# Side-chain replacements in a nanobody against a Nonlabens PilT domain protein

The site on this PilT protein domain protein from Nonlabens posed a mixed chemical problem. Its largely helical surface set hydrophobic side chains among polar and charged ones, so a binder had to cover the first while leaving the others water or a hydrogen-bond partner. All structures and binding effects here were computed and would need confirming by experiment.

Target sequence: MKLFIDANILIDILTERKPFYNSATAFVTFCLENNYEMVTNTLCISNTYYLGQQIIRNQNITKKKIESINSFCKVEDMTQNQLDTSFQSGFVDFEDALHNACAIENQCTHIITRDKKGFKKSYLKVLTPTLFLTQYDS

Starting nanobody: QVQLQESGGGLVQAGGSLRLSCAASGSIDSNYVVTWYRQAPGKQREWVATMFPDLSTKYASSVEGRFTLSRDNAKNTVYLQMNSLKPEDTAVYYCNLKYRGTNYWGQGTQVTVSS

Computed backbone of the complex, before any changes:
């Protein structure tokens, strides 16, 4: 199982943002328990750094937290093919179209996000961390 | 590029202890996740324990309180201390190291607990 992790989940983890931090970290732990692959992209990392730094206000700590996320989450490239796919996607939010195209190109089965509405046109299963755990954690 | 060496398995009587080691070599820093899995004959591989880069740990309920993870970052080595061993702990134990999202596997080490 291969899961694309949207920036808002990474931000929740990085900033320890309540109430979302607990479900996001429980989700990551469950993926490790089951050896599921977690994927994001360089755009999500950039957004996570930018927003995380505004909260943490310490560049060294923010970079260290990004490195910790990268330990368990593979960072994939943004490509011209993904851009081309996104123009044809019919998504309202173009950034979400790029993430969806990246997830498809990397053979993800799910998108994990708190903004399900942004991905309503996706062919992939779009779940929050809590909904994913409810569906797959027995 | 990254290679793992597992060690510390063996035969032990029930109630005994073993310490497994998972040593990573190659060009890596300490930003890795280590997970131990085990597989008994004829069973599916099961999760045992995970240690994150911040040294936080999670354990399967079947081993919690008996098994302890620790880490020596200078040696890039993670240890699984297994106390109060039971016959049902008999399995091949596999170390998985996740670094920049890539999995690295050891070849496994046998643990046999006799009654």
């Amino acid at each position: 199982m291969k899961l694309f992790i949207d920036a808002n989940i990474l931000i929740d983890i990085l900033t320890e943002r309540k109430p979302f931090y607990n479900s996001a970290t429980a989700f990551v732990t469950f993926c490790l328990e089951n050896n599921y692959e977690m994927v994001t992209n360089t755009l999500c990392i950039s957004n996570t750094y930018y927003l995380g730094q505004q909260i943490i206000r310490n560049q060294n700590i923010t970079k260290k937290k990004i490195e910790s996320i990268n330990s368990f989450c593979k960072v994939e490239d943004m490509t011209q093919n993904q851009l081309d796919t996104s123009f044809q996607s019919g998504f309202v939010d173009f950034e979400d179209a790029l993430h969806n195209a990246c997830a498809i190109e990397n053979q993800c089965t799910h998108i994990i996000t708190r903004d399900k509405k942004g991905f309503k046109k996706s062919y992939l299963k779009v779940l929050t961390p809590t909904l994913f755990l409810t569906q797959y954690d027995s | 590029q990254v290679q793992l060496q597992e060690s510390g398995g063996g035969l032990v009587q029930a109630g005994g202890s073993l310490r497994l080691s998972c040593a990573a070599s190659g060009s890596i820093d300490s930003n890795y996740v280590v997970t131990w899995y085990r597989q008994a004959p004829g069973k599916q591989r099961e999760w045992v324990a995970t240690m994150f880069p911040d040294l936080s740990t999670k354990y399967a309920s079947s081993v919690e309180g008996r098994f302890t993870l620790s880490r020596d970052n200078a040696k890039n080595t993670v240890y699984l201390q297994m106390n109060s061993l039971k016959p049902e702990d008999t399995a091949v134990y596999y170390c998985n190291l996740k670094y920049r999202g890539t999995n690295y596997w050891g070849q496994g080490t046998q643990v046999t607990v006799s009654s």

Numbering runs sequentially along each chain and follows no antibody scheme. Each trial modified the working design, the best so far, and replaced residues always belong to the binder.

## Trial 1. Positions 99 and 101

With histidine in place of Tyr99 and proline in place of Gly101, binding was expected to be far weaker than the starting design's. In CDR3, Tyr99 had only grazed target Ser71, while Gly101 had formed backbone hydrogen bonds with target Asn70 and Ser71. The variant could not be placed reliably on the target. Proline lacks a backbone NH and may have disrupted that pairing, though it was not tested alone.

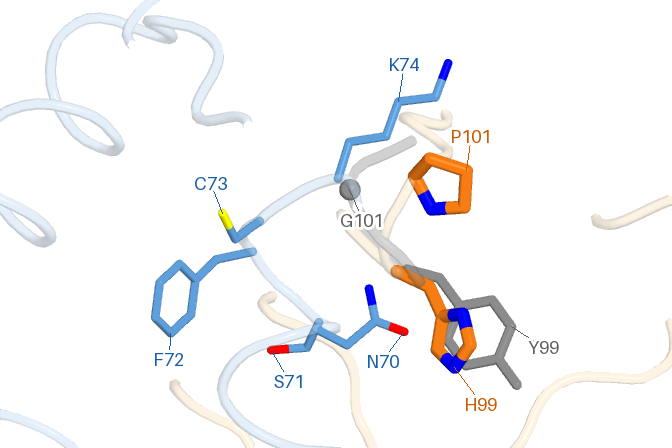
Pro101 and His99 overlaid on the earlier pose near target Asn70 to Lys74, with old side chains gray, new ones orange and target residues blue. Only one of the repeated predictions is pictured each time, with dashes for its possible hydrogen bonds; the text counts only contacts that most of the models share.

## Trial 2. Positions 98 and 103

Leucine in place of Lys98 and tyrosine in place of Asn103 strengthened predicted binding. Lys98 had lain against target Leu32 and Phe72, and leucine kept the Phe72 contact without bringing a charge to that hydrophobic patch. Asn103 had scarcely reached target Asn35, whereas tyrosine packed against target Asn35 and Tyr36 and hydrogen-bonded to the latter's backbone. Either CDR3 replacement could have helped, and both entered the working design.

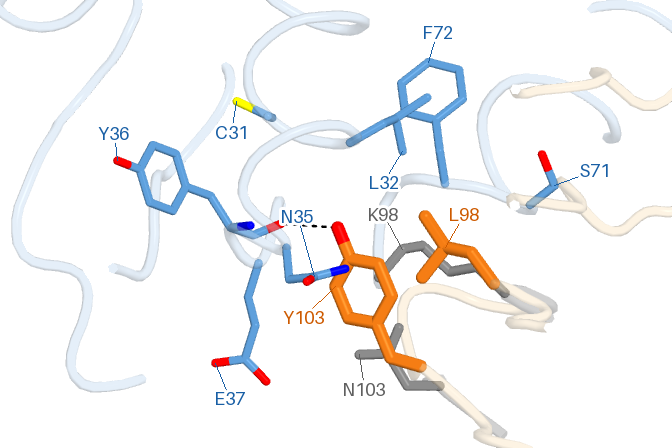
Leu98 and Tyr103 with target Leu32, Asn35, Tyr36 and Phe72.

## Trial 3. Position 56

Relative to the working design, phenylalanine in place of Ser56 was predicted to bind better. The CDR2 serine had made no lasting contact, but the ring lay against target Ile13, Thr25 and Val28, probably covering nonpolar surface that serine could not reach. Binder Thr35 and Thr50 also came to rest on target Leu32. Phe56 was carried forward.

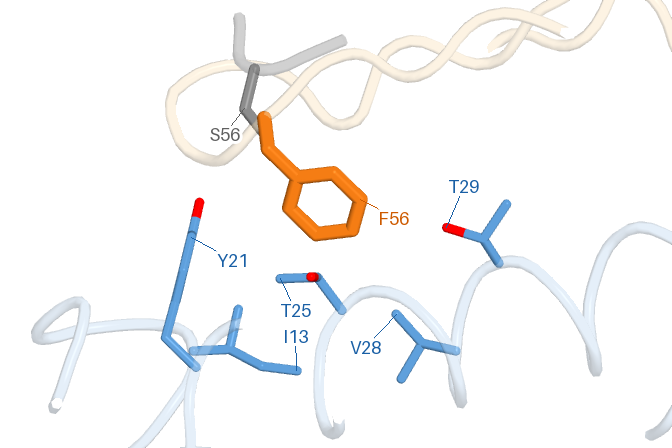
Phenylalanine in place of Ser56 by target Ile13, Thr25 and Val28, with the old binder overlaid on the new pose.

## Trial 4. Position 33

With tyrosine in place of Val33, the modelled binder bound far worse. The CDR1 valine had contacted target Phe72, and tyrosine added target Leu32 and Ser71. However, binder Thr35 and Thr50 lost target Leu32, and binder Phe52 lost target Val28. The larger ring may have pushed its neighbours out of position. Val33 stayed.

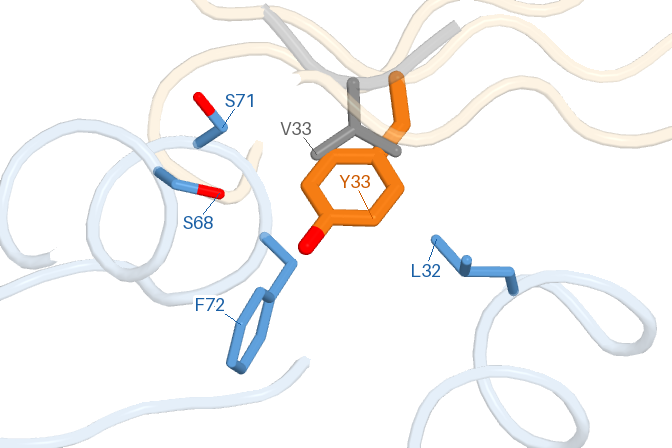
Tyrosine in place of Val33 by target Leu32, Ser71 and Phe72.

## Trial 5. Positions 55 and 100

Between the working design and a variant with tyrosine in place of Leu55 and tryptophan in place of Arg100, the working design was by far the better predicted binder. Leu55 in CDR2 had nestled among target Ile13, Lys65 and Ser68, and Arg100 in CDR3 had paired its backbone with target Asn70 and Ser71. No dependable binding pose emerged for the variant. Either large ring may have been hard to accommodate.

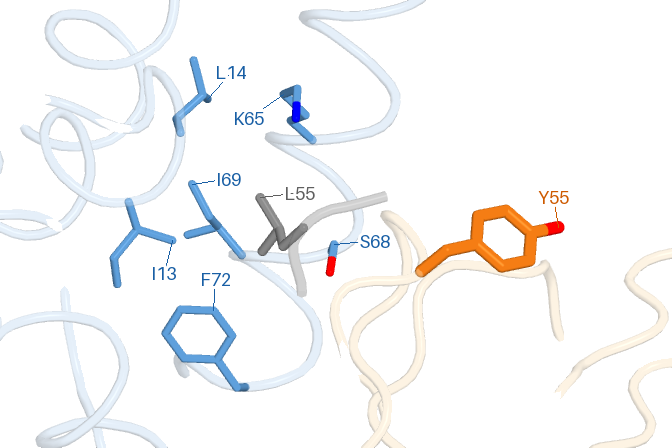
Tyrosine in place of Leu55, overlaid on the earlier pose by target Ile13, Lys65 and Ser68.

## Trial 6. Positions 32 and 100

The variant with proline in place of Tyr32 and lysine in place of Arg100 was predicted to bind about as well as the working design. Both residues at CDR1 position 32 merely brushed target Ser71. Lysine lost arginine's additional hydrogen bond to target Asn70 but preserved the backbone pairing, which suggested that the pairing mattered more. Neither replacement was kept.

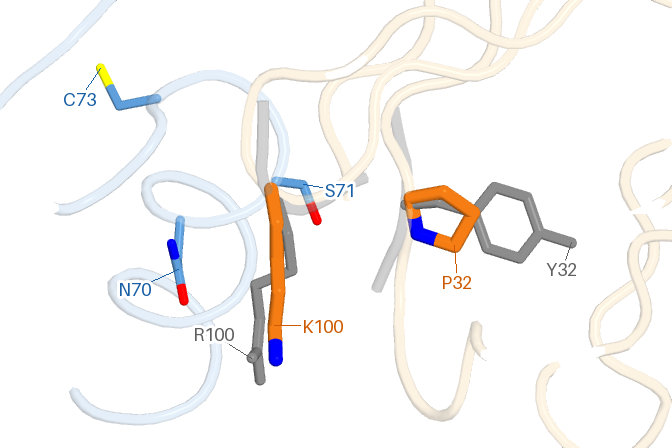
Lys100 and Pro32 with target Asn70, Ser71 and Cys73.

## Trial 7. Positions 55 and 103

For phenylalanine in place of Leu55 and leucine in place of Tyr103, expected binding was far weaker. Phe55 kept target Ile13 and Ser68 but lost Lys65. Leu103 only skimmed target Asn35, giving up tyrosine's packing on target Leu32 and its hydrogen bond to the target Tyr36 backbone, which a leucine side chain cannot make. Both losses could have contributed.

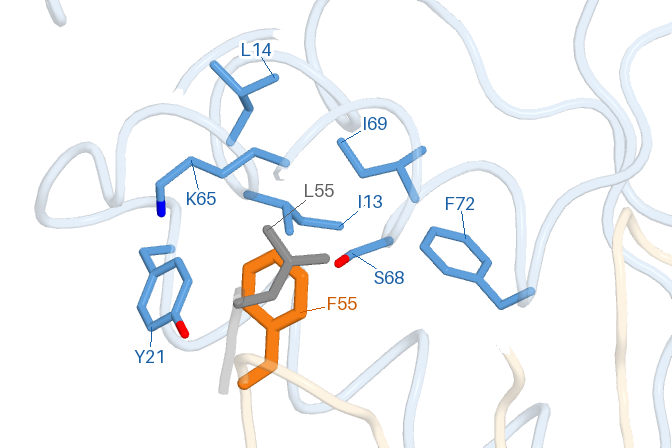
Phenylalanine in place of Leu55 by target Ile13, Lys65 and Ser68.

## Trial 8. Positions 50 and 100

Valine in place of both Thr50 and Arg100 weakened computed binding. Val50 in CDR2 rested on target Leu32 as threonine had. Val100 retained the backbone bond to target Ser71 but lost the bonds to target Asn70, and binder Tyr37 lost its hydrogen bond to the target Leu32 backbone. Those missing bonds offered a possible explanation, without singling out either replacement.

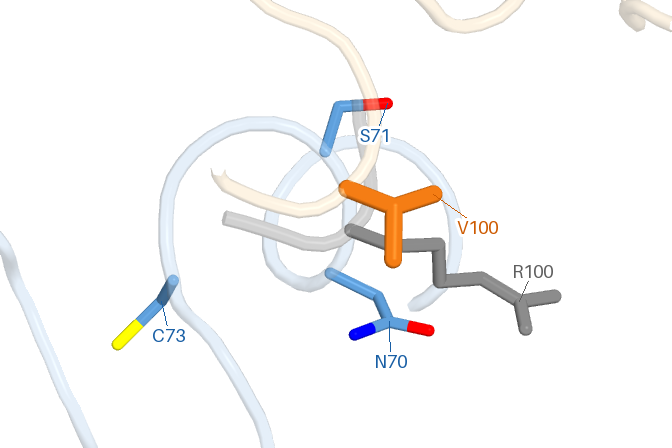
Valine in place of Arg100 by target Asn70 and Ser71.

## Trial 9. Positions 98 and 99

Compared with the working design, isoleucine in place of Leu98 and tryptophan in place of Tyr99 left predicted binding about level. Isoleucine held leucine's contacts with target Leu32 and Phe72 and added Ser71, while tryptophan, like tyrosine, hardly met target Ser71. Position 98 seemed to accept either aliphatic shape. The working design was unchanged.

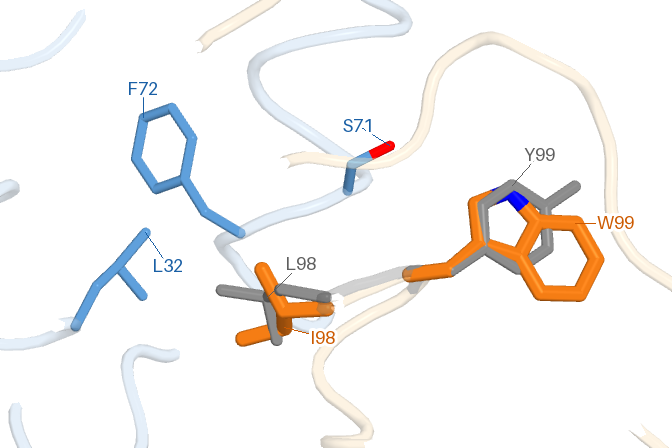
Ile98 and Trp99 with target Leu32, Ser71 and Phe72.

## Trial 10. Positions 54 and 55

With asparagine in place of Asp54 and isoleucine in place of Leu55, the binder was expected to bind worse. Asp54 in CDR2 had packed against target Lys64 and made a backbone hydrogen bond with target Lys65. Asparagine bonded to target Ser68 instead, and Ile55 also lost Lys65. Removing a negative charge beside two lysines may have hurt, as may isoleucine's different branching.

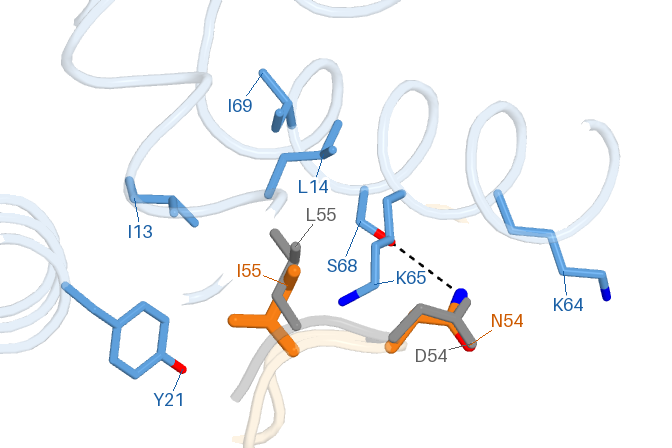
Asn54 and Ile55 with target Ile13, Lys64, Lys65 and Ser68.

## Trial 11. Positions 32 and 56

Set against a variant with histidine in place of Tyr32 and serine in place of Phe56, the working design was the better predicted binder. Histidine remained as peripheral to target Ser71 as tyrosine had been. Serine gave up the packing on target Ile13, Thr25 and Val28, reversing trial 3, and was the likelier cause.

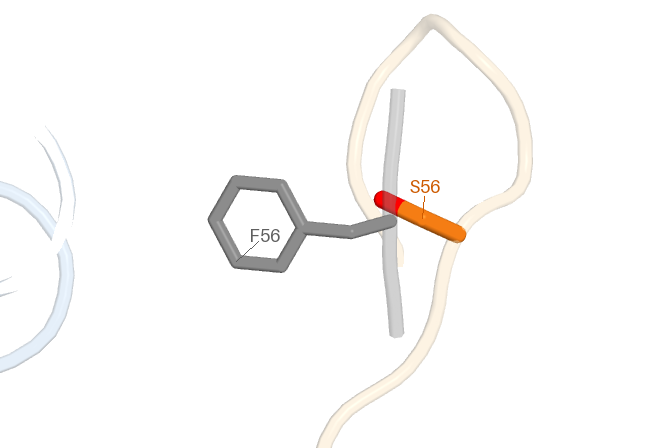
Serine in place of Phe56, with the old binder overlaid on the new pose and no target residue near enough to draw.

## Trial 12. Position 99

The variant with phenylalanine in place of Tyr99 was computed to bind about equally well. Both rings made only glancing contact with target Ser71, so the hydroxyl apparently contributed little. The working design kept Tyr99.

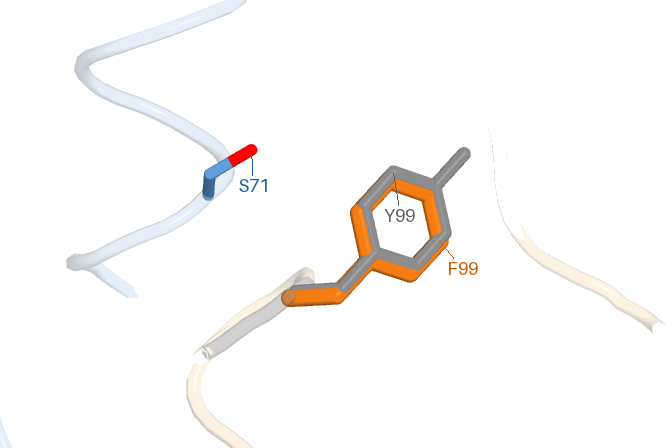
Phenylalanine in place of Tyr99 by target Ser71.

## Trial 13. Positions 52 and 56

For leucine in place of both Phe52 and Phe56, expected binding was weaker. In CDR2, Leu52 kept target Leu32 and Phe72 but lost Val28, and Leu56 held only target Thr25, losing Ile13 and Val28. Hydrophobicity alone seemed insufficient, with at least one of these positions needing a ring's reach.

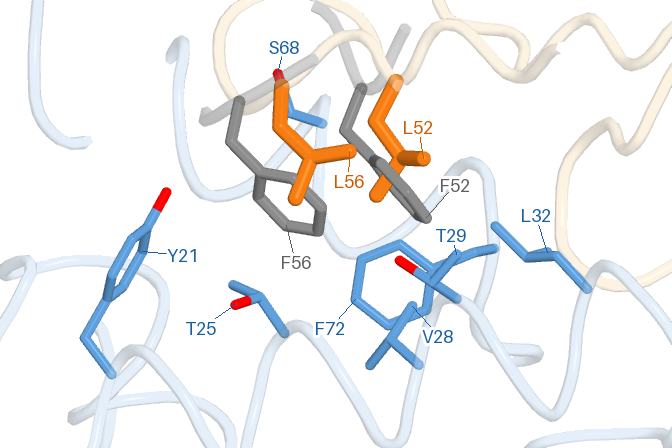
Leu52 and Leu56 with target Thr25, Val28, Leu32 and Phe72.

## Trial 14. Positions 55 and 98

Lysine in place of Leu55 and isoleucine in place of Leu98 reduced predicted binding. Lysine held none of leucine's contacts with target Ile13, Lys65 and Ser68, and Ile98 sat only loosely by target Leu32 and Phe72. Since Ile98 had been tolerated in trial 9, the likelier problem was a positive charge near hydrophobic Ile13 and positive Lys65 on the target.

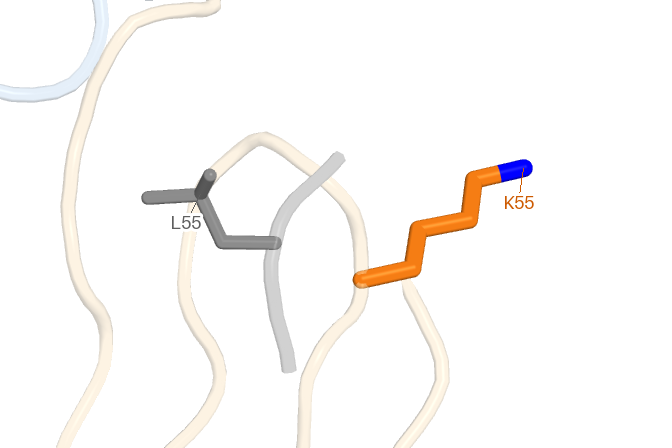
Lysine in place of Leu55, with the old binder overlaid on the new pose and no target residue near enough to draw.

## Trial 15. Positions 31 and 56

Relative to the working design, serine in place of Asn31 and glycine in place of Phe56 were predicted to bind worse. Asn31 in CDR1 had hydrogen-bonded to target Glu67 and Ser71, which the shorter serine scarcely reached. Glycine left the patch around target Val28 without its ring. The Glu67 bond had also vanished in trials 6, 9 and 12 at no evident cost, so the missing ring probably mattered more.

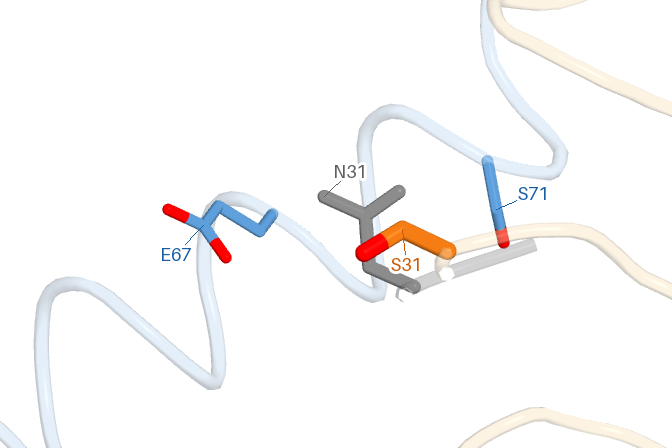
Serine in place of Asn31 by target Glu67 and Ser71.

## Trial 16. Positions 56 and 102

With serine in place of Phe56 and valine in place of Thr102, the modelled binder bound worse. Neither residue at CDR3 position 102 engaged the target consistently. Serine again gave up target Ile13, Thr25 and Val28, and binder Val33 lost target Phe72, suggesting that the ring also helped seat other parts of the interface.

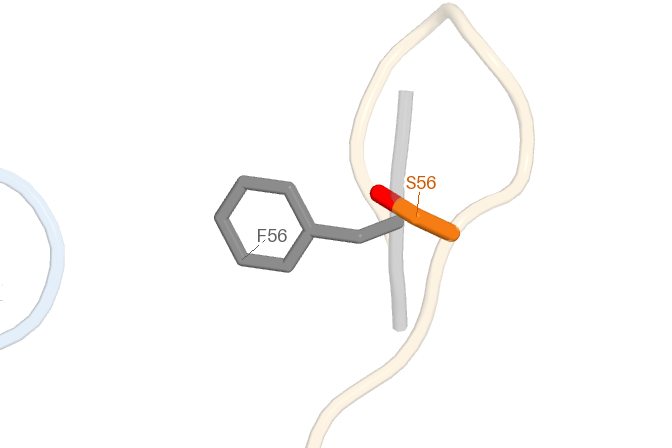
Serine in place of Phe56, with the old binder overlaid on the new pose and no target residue close enough to show.

## Trial 17. Positions 50 and 99

Between the working design and a variant with serine in place of Thr50 and phenylalanine in place of Tyr99, the variant was the better predicted binder. Serine touched target Leu32 more lightly than threonine had, and Phe99 stayed marginal at target Ser71. In the binder framework, Tyr37 gained a hydrogen bond to target Asn35 and Trp105 packed against it.

Phe99 alone had been neutral, which pointed to Ser50 or the combination. The contacts did not fully explain the gain, since the same Asn35 contacts had appeared in weaker variants. Both replacements joined the working design.

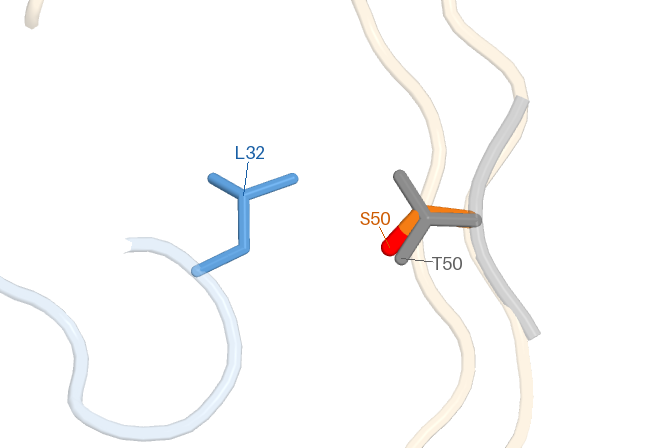
Serine in place of Thr50 by target Leu32.

## Trial 18. Positions 101 and 103

The variant with serine in place of Gly101 and arginine in place of Tyr103 was predicted to bind worse. Serine lost glycine's backbone bond with target Ser71. Arginine hydrogen-bonded to target Asn35 and the target Leu32 backbone, but gave up tyrosine's packing on Leu32 and both its contacts with target Tyr36. The new polar contacts apparently did not offset the combined losses.

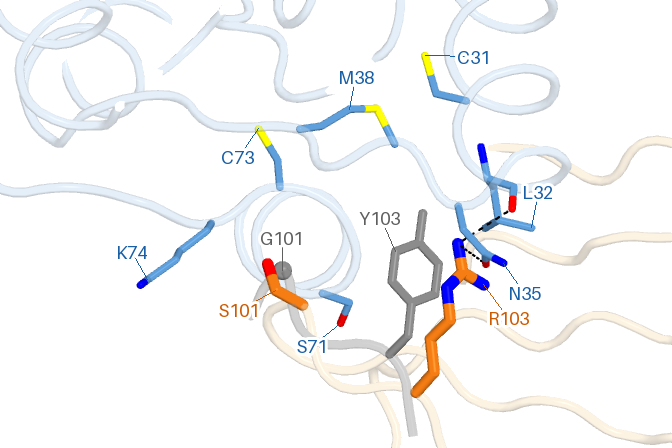
Ser101 and Arg103 with target Leu32, Asn35, Ser71 and Lys74.

## The resulting design

The best design came from trial 17 and differed from the start by Ser50, Phe56, Leu98, Phe99 and Tyr103. It was predicted to bind far better than the starting nanobody, with a confidently modelled interface.

Final sequence: QVQLQESGGGLVQAGGSLRLSCAASGSIDSNYVVTWYRQAPGKQREWVASMFPDLFTKYASSVEGRFTLSRDNAKNTVYLQMNSLKPEDTAVYYCNLLFRGTYYWGQGTQVTVSS

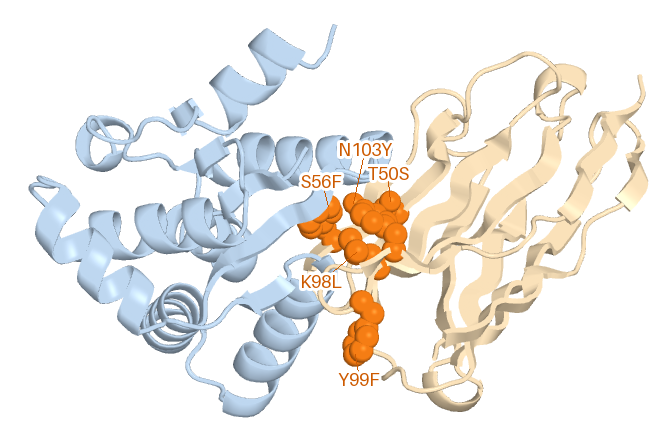
The final complex, with the target pale blue, the binder pale orange and side chains differing from the start as orange spheres.

## What the target wanted from a binder

The predictions favored broad hydrophobic coverage. The clearest case was phenylalanine at binder position 56, over target Ile13, Thr25 and Val28, as every variant that exchanged it for something smaller fared worse. Around target Leu32 and Phe72, they favored Phe52, leucine or isoleucine at 98, a compact Val33 and, with less certainty, a small Ser50. Leu55 appeared to suit the space between target Ile13, Lys65 and Ser68, although its alternatives were all tested in pairs.

At the polar margins, the predictions favored Asp54 beside the target's lysines, Tyr103 reaching the target Tyr36 backbone, and arginine or lysine at 100 followed by Gly101 for backbone pairing with target Asn70 and Ser71. Binder positions 32, 99 and 102 made little direct contact. The replacements to avoid were tyrosine at 33 and, on the evidence of paired trials, rings or a positive charge at 55 and any that disturbed the CDR3 backbone pairing.